Biochemist: The target is a stress protein from Pseudomonadota, possibly just one domain of it.

Target sequence: MLQHYVFIKYQDHTPADHIDTFIEKMQALKDRIEEIKTLHIGRDELKEARSWDLILDMQFASIEDLRRYQVHPEHQAIMAFNDPHVADVGAIDFGQ

Starting nanobody, numbered sequentially: EVQLVESGGGLVQAGGSLRLSCVASGIGAGLFYVAWYRQPPGNERDWVATILGGYTSYADSVKGRFTVSRDNAKNTLYLQMNSLEPEDTATYYCWDRDRRIWGQGTLVTVSS

Predicted starting complex, target first:
């Protein structure tokens, strides 16, 4: 099992409804991409200087399945929707 | 400092072919996670094709007609477009996802 974490920092003044729409699109994606074994999305509540804005907590069966998810057309479309508002992205991937 | 520059667009008749190039400058490592997108006139930017490491993927609308490739010795991403249709008319952009950089685009117009 591969654990995939993505941390997102949005640009200043990103509308709250953009982030809500991104979350909805990602949650709907879980039902359409079988490689996604689990998906949990968390929004930061502390809003400190070191804080990110959003975390995607995902599990995949393998690195190969993660790559297939990443290139999936529906994921690519969601990235095209989200990326213009993103200030920074972090990620970590490890086996469980 | 890092730039992506697309070229190869133009006017082509339906059924024709074009090859787009996207040259990356100012990069130290090669191209790893890169894609082509297109924006038809008056519409949103749509995903076309991706290279991620050794994996490639295509939107259903272009499968079998378009081929994405990469030459890391030249830091260049290519899109071979065959059997072009009027619906392929768009500004084509390359995208380096890891560096989060878009090119400025190259216009492809397919006439009937």
């Amino acid at each position: 099992m591969l654990q995939h974490y993505v941390f997102i920092k949005y640009q200043d003044h990103t509308p709250a409804d953009h982030i809500d729409t991104f979350i909805e699109k990602m949650q709907a994606l879980k039902d359409r991409i079988e490689e996604i074994k689990t998906l949990h999305i968390g929004r930061d509540e502390l809003k400190e200087a070191r804080s990110w804005d959003l975390i995607l907590d995902m599990q995949f069966a393998s690195i190969e399945d993660l790559r297939r998810y990443q290139v999936h057309p529906e994921h690519q479309a969601i990235m095209a929707f989200n990326d213009p508002h993103v200030a920074d992205v972090g990620a970590i991937d490890f086996g469980q | 400092e890092v730039q992506l520059v697309e070229s190869g667009g133009g006017l082509v008749q339906a059924g024709g072919s074009l090859r787009l190039s996207c040259v990356a400058s100012g990069i130290g490592a090669g191209l790893f996670y890169v894609a082509w997108y297109r924006q038809p006139p008056g519409n949103e930017r749509d995903w076309v094709a991706t290279i991620l490491g050794g994996y490639t993927s295509y939107a259903d609308s272009v499968k079998g007609r378009f081929t994405v490739s990469r030459d890391n010795a030249k830091n260049t991403l290519y899109l071979q477009m065959n059997s072009l249709e009027p619906e392929d008319t768009a500004t084509y952009y390359c995208w380096d996802r890891d560096r989060r950089i878009w090119g400025q685009g190259t216009l492809v117009t397919v006439s009937s």

Structural biologist: Every structure here, and every gain, loss or tie, is computed rather than measured.

Biochemist: What does Y55F/Y58P do to the binder?

Structural biologist: It ranks worse than the start. In CDR2, Tyr55 packs against the target's Arg67, while Tyr58 only grazes its Pro73. Phenylalanine drops a hydroxyl and proline constrains the backbone, but the variant has no reliable pose to show which matters.

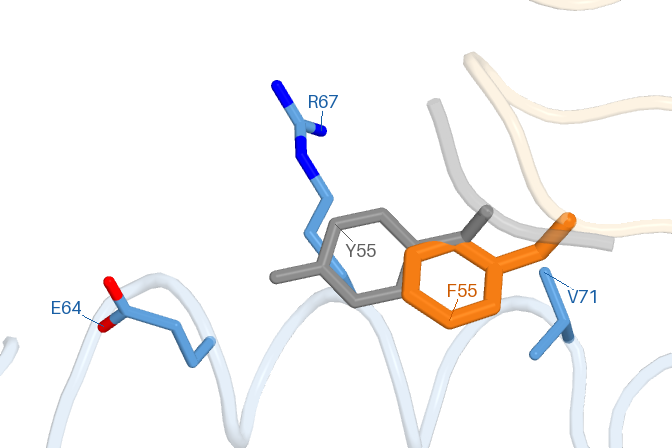
Y55F near target Glu64, Arg67 and Val71, with the old side chain gray, the new orange and target residues blue. These views use one predicted model apiece and draw its polar contacts as dashes; the discussion ignores those that don't recur across predictions.

Biochemist: And A35S/L52R?

Structural biologist: Predicted affinity falls sharply, and the placement is uncertain. Ala35 in CDR1 has no consistent contact, but Leu52 in CDR2 rests against the target's Arg67, Gln70 and Val71. Arginine there would put like charges together, a possible cause.

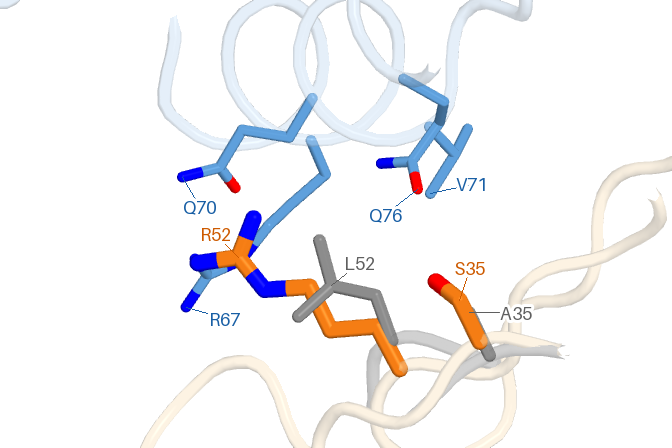
L52R and A35S overlaid on the earlier pose, with target Arg67, Gln70, Val71 and Gln76.

Biochemist: What about R97E/R100K, in CDR3?

Structural biologist: It comes out far behind in the prediction. Arg97 lies against the target's Met79 and forms a salt bridge with its Asp83, which glutamate could repel. Arg100 hydrogen-bonds to the target backbone at Val86 and Ala87. The variant has no dependable pose.

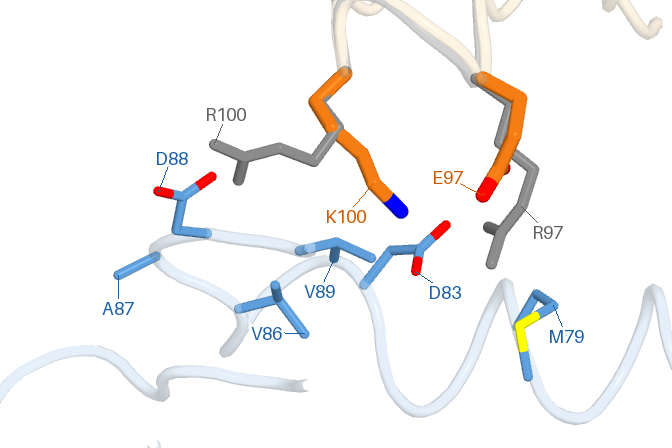
R100K and R97E overlaid on the earlier pose, with target Met79, Asp83 and Val86 through Val89.

Biochemist: Suppose the swaps are A35G/R100K.

Structural biologist: That ranks far worse, with no trustworthy pose. Lysine keeps the charge but lacks arginine's broad array of hydrogen-bond donors. Glycine could also loosen the binder's fold, so the cause stays open.

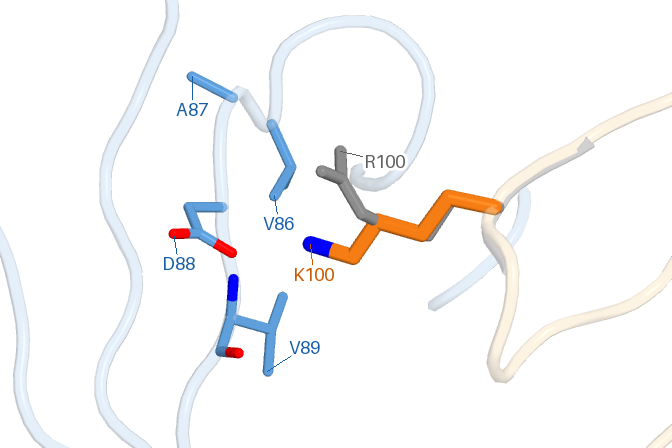
R100K overlaid on the earlier pose, beside target Val86, Ala87, Asp88 and Val89.

Biochemist: How does Y55N/R97T fare?

Structural biologist: Predicted affinity rises, and this becomes the incumbent. Asn55 packs against the target's Val71, where tyrosine met Arg67. Thr97 makes no lasting contact, but the binder's Arg100 takes over the salt bridge to Asp83, and its Tyr33 gains packing against the target's Gln70. That handover may make Arg97 dispensable, though neither swap can be credited alone.

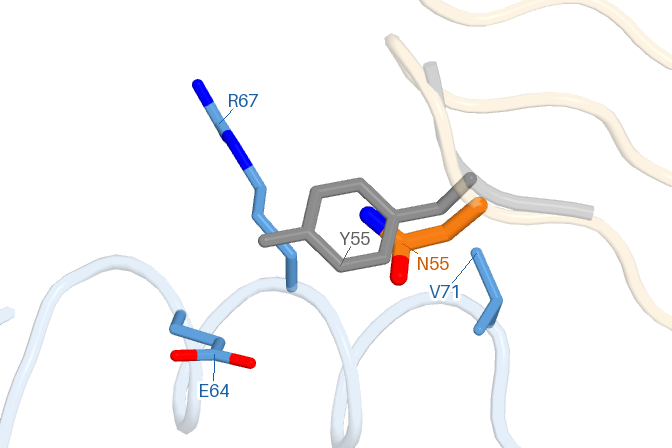
Y55N with target Glu64, Arg67 and Val71.

Biochemist: From that incumbent, what does Y33E/R100K give?

Structural biologist: Much lower predicted affinity, and no convincing pose. Tyr33 in CDR1 packs on the target's Gln70 and hydrogen-bonds to its Gln76, a reach glutamate may lack. Lysine replaces an arginine that now engages both the side chain and backbone of the target's Asp83 and touches its Val86.

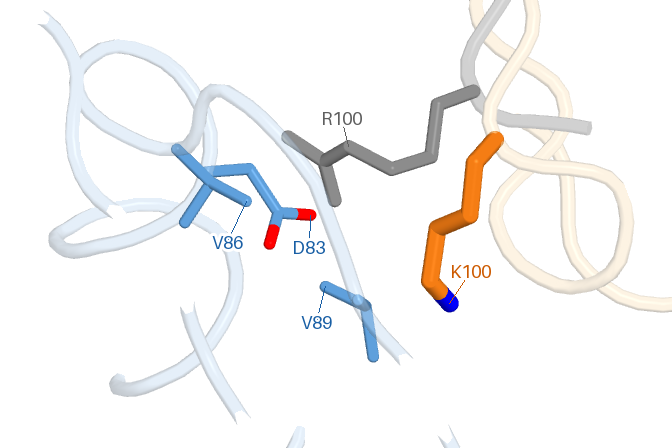
R100K with target Asp83, Val86 and Val89.

Biochemist: What happens with T56D/S57I, in CDR2?

Structural biologist: It ranks far worse and cannot be placed reliably. Thr56 only brushes the target's Val71, whereas Ser57 nestles against it and hydrogen-bonds to its backbone. Isoleucine is bulkier and has no hydroxyl, so it may spoil that close fit.

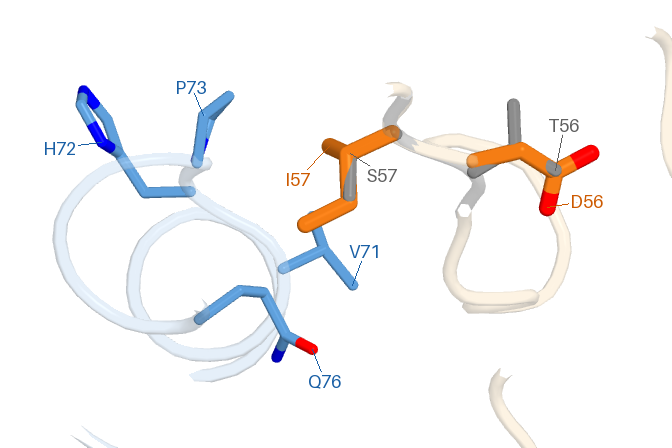
S57I and T56D overlaid on the earlier pose, with target Val71, His72, Pro73 and Gln76.

Biochemist: And the step Y58V/R100N?

Structural biologist: Predicted affinity falls steeply, leaving the pose in doubt. Tyr58 offers little direct contact to lose. Asparagine, short and neutral, cannot reproduce Arg100's salt bridge to the target's Asp83, which makes it the likelier culprit.

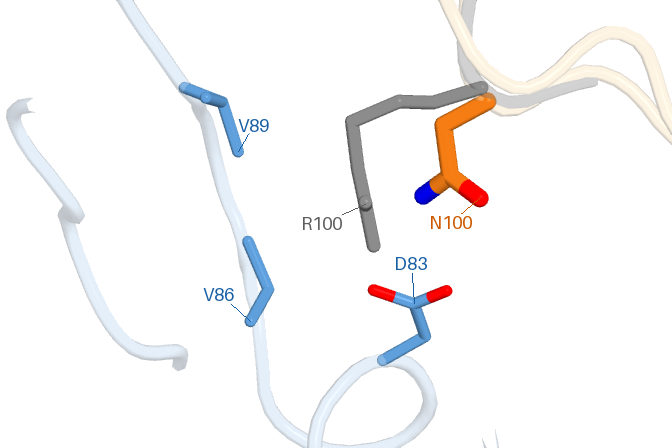
R100N overlaid on the earlier pose, with target Asp83, Val86 and Val89.

Biochemist: What comes of L52H/R100Q?

Structural biologist: The pair comes out far behind in the prediction, without a settled pose. Glutamine is longer than asparagine but still has no charge for the target's Asp83. Histidine also puts a polar ring where leucine meets the target's Val71.

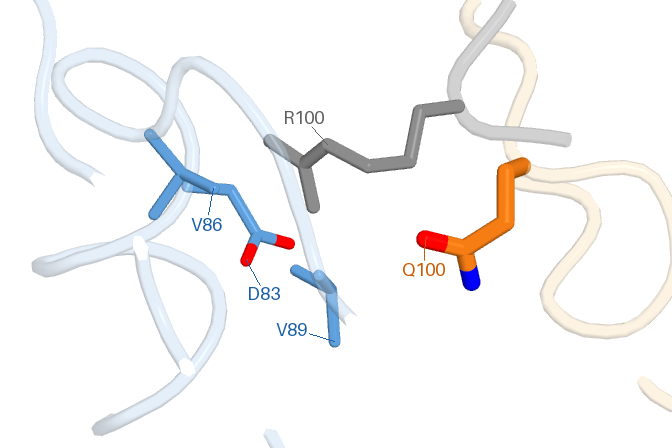
R100Q with target Asp83, Val86 and Val89.

Biochemist: How about L52I/S57E?

Structural biologist: Its predicted affinity is far lower, and its position unclear. Isoleucine stays hydrophobic but branches closer to the backbone, which may alter the packing. Glutamate, unlike serine, cannot ordinarily donate a side-chain hydrogen bond to the target's Val71 backbone.

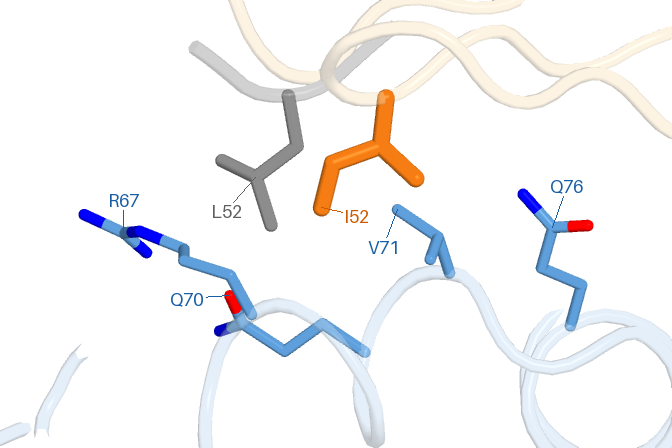
L52I with target Arg67, Gln70, Val71 and Gln76.

Biochemist: Where does L52Y/Y58H land?

Structural biologist: It ranks much worse. Tyrosine brings a large ring to leucine's place against the target helix, and histidine replaces a tyrosine at the interface's fringe. Without a credible pose, a poorer fit at binder position 52 is only a guess.

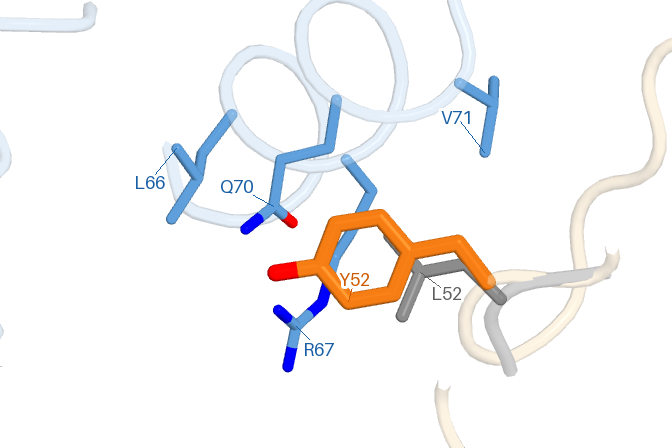
L52Y overlaid on the earlier pose, with target Leu66, Arg67, Gln70 and Val71.

Biochemist: And S57H/R100M?

Structural biologist: Predicted affinity falls a long way, and no firm pose emerges. Methionine has length but no charge or hydrogen-bond donor for the target's Asp83, and histidine may be too large for serine's spot beside its Val71.

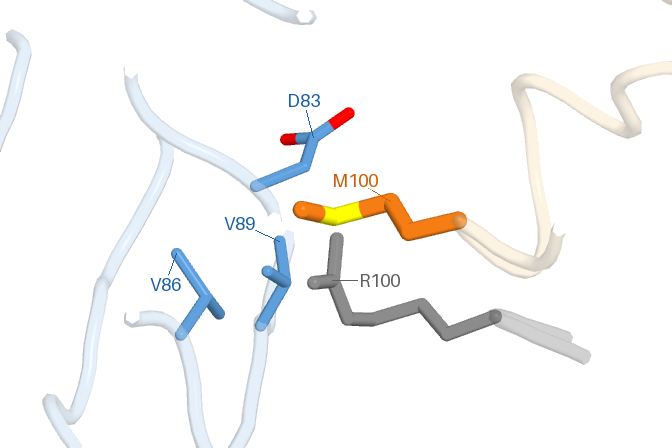
R100M with target Asp83, Val86 and Val89.

Biochemist: What does F32H/N55Y do?

Structural biologist: It comes out ahead in the prediction and becomes the incumbent. The restored Tyr55 spreads across the target's Glu64, Arg67, Arg68 and Val71, where asparagine reached only Val71. In CDR1, His32 barely meets Arg67, which Phe32 packed against, and Tyr33 loses its packing on Gln70. The tyrosine's wider coverage plausibly helps, but the swaps arrive together.

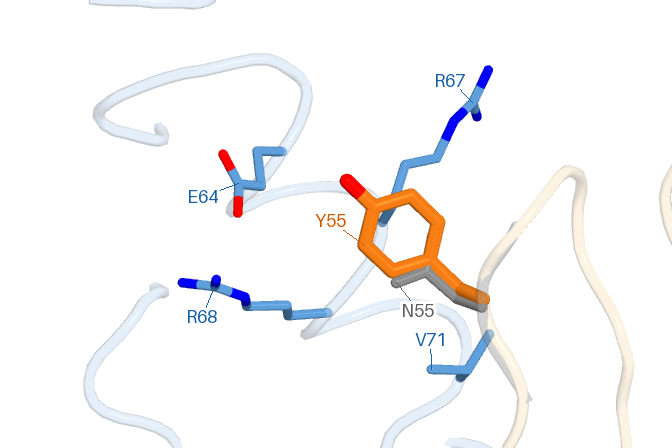
N55Y with target Glu64, Arg67, Arg68 and Val71.

Biochemist: Building on that, what about L52Y/Y58R?

Structural biologist: It ranks far worse. Tyr52 keeps leucine's three packing partners and adds a hydrogen bond to the target's Arg67, while Arg58 just skims its Pro73, as tyrosine did. However, the binder's Tyr33 loses a hydrogen bond to the target's Gln70 backbone. These contacts don't readily explain so large a drop.

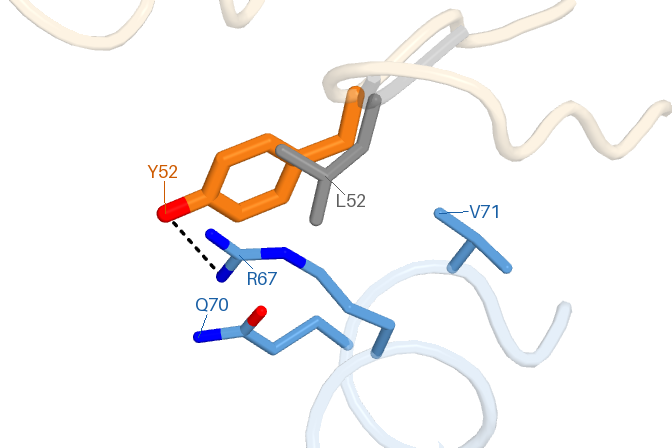
L52Y with target Arg67, Gln70 and Val71.

Biochemist: And Y33W/L52D?

Structural biologist: Predicted affinity is much lower, with no secure pose. Tryptophan lacks the hydroxyl of Tyr33, which hydrogen-bonds to the target's Gln76 and Gln70 backbone. Aspartate might seem suited to the target's Arg67, but it sacrifices leucine's nonpolar surface.

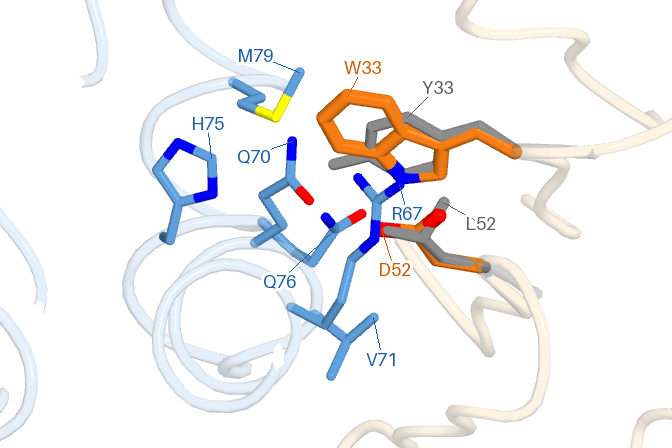
Y33W and L52D overlaid on the earlier pose, with target Arg67, Gln70, Val71, His75, Gln76 and Met79.

Biochemist: How does Y55P/R100S compare?

Structural biologist: It comes out far behind in the prediction, its pose unresolved. Proline removes the ring covering the target helix. Serine is probably too short to replace Arg100, which pairs with the target's Asp83 and hydrogen-bonds to the backbone there and at Val86.

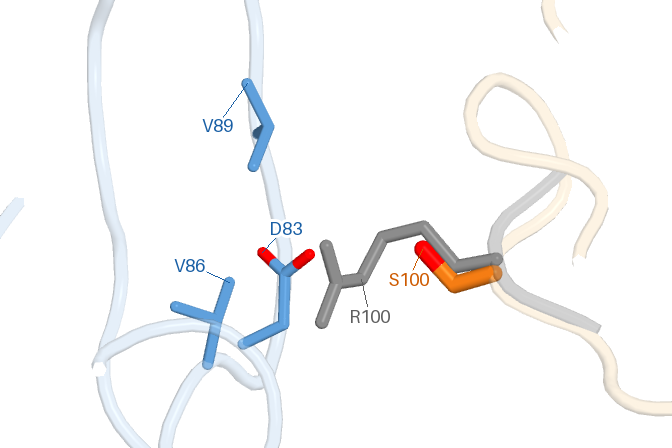
R100S overlaid on the earlier pose, with target Asp83, Val86 and Val89.

Biochemist: Which design is best overall?

Structural biologist: The incumbent from F32H/N55Y, which ranks far better than the start and has a confidently modelled interface. Since Tyr55 is restored, its net swaps are F32H/R97T.

Final sequence: EVQLVESGGGLVQAGGSLRLSCVASGIGAGLHYVAWYRQPPGNERDWVATILGGYTSYADSVKGRFTVSRDNAKNTLYLQMNSLEPEDTATYYCWDTDRRIWGQGTLVTVSS

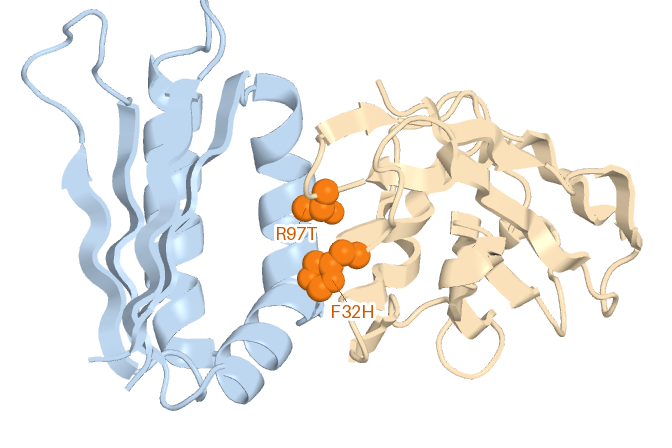
The final complex, target pale blue and binder pale orange, with side chains that differ from the start as orange spheres.

Biochemist: So what does this target want from a binder?

Structural biologist: The predictions favor covering its helical face from Glu64 to Val71 with a broad Tyr55, an aliphatic Leu52 and a small Ser57 that hydrogen-bonds to the backbone. The target's Gln76 takes hydrogen bonds from the binder's Tyr33, Trp47 and Thr50. Framework aromatics add packing, Trp47 against the target's Pro73 and Tyr37 against its Ala80, though neither is varied here. At the target's Asp83 and Val86, the favored partner is the long, charged Arg100, while binder positions 32 and 97 need little direct contact.

The predictions disfavor variants that replace Arg100, even with lysine, change Leu52 or Tyr33, enlarge Ser57, or alter the peripheral Tyr58. Every step pairs two swaps, so these preferences for individual positions remain inferences.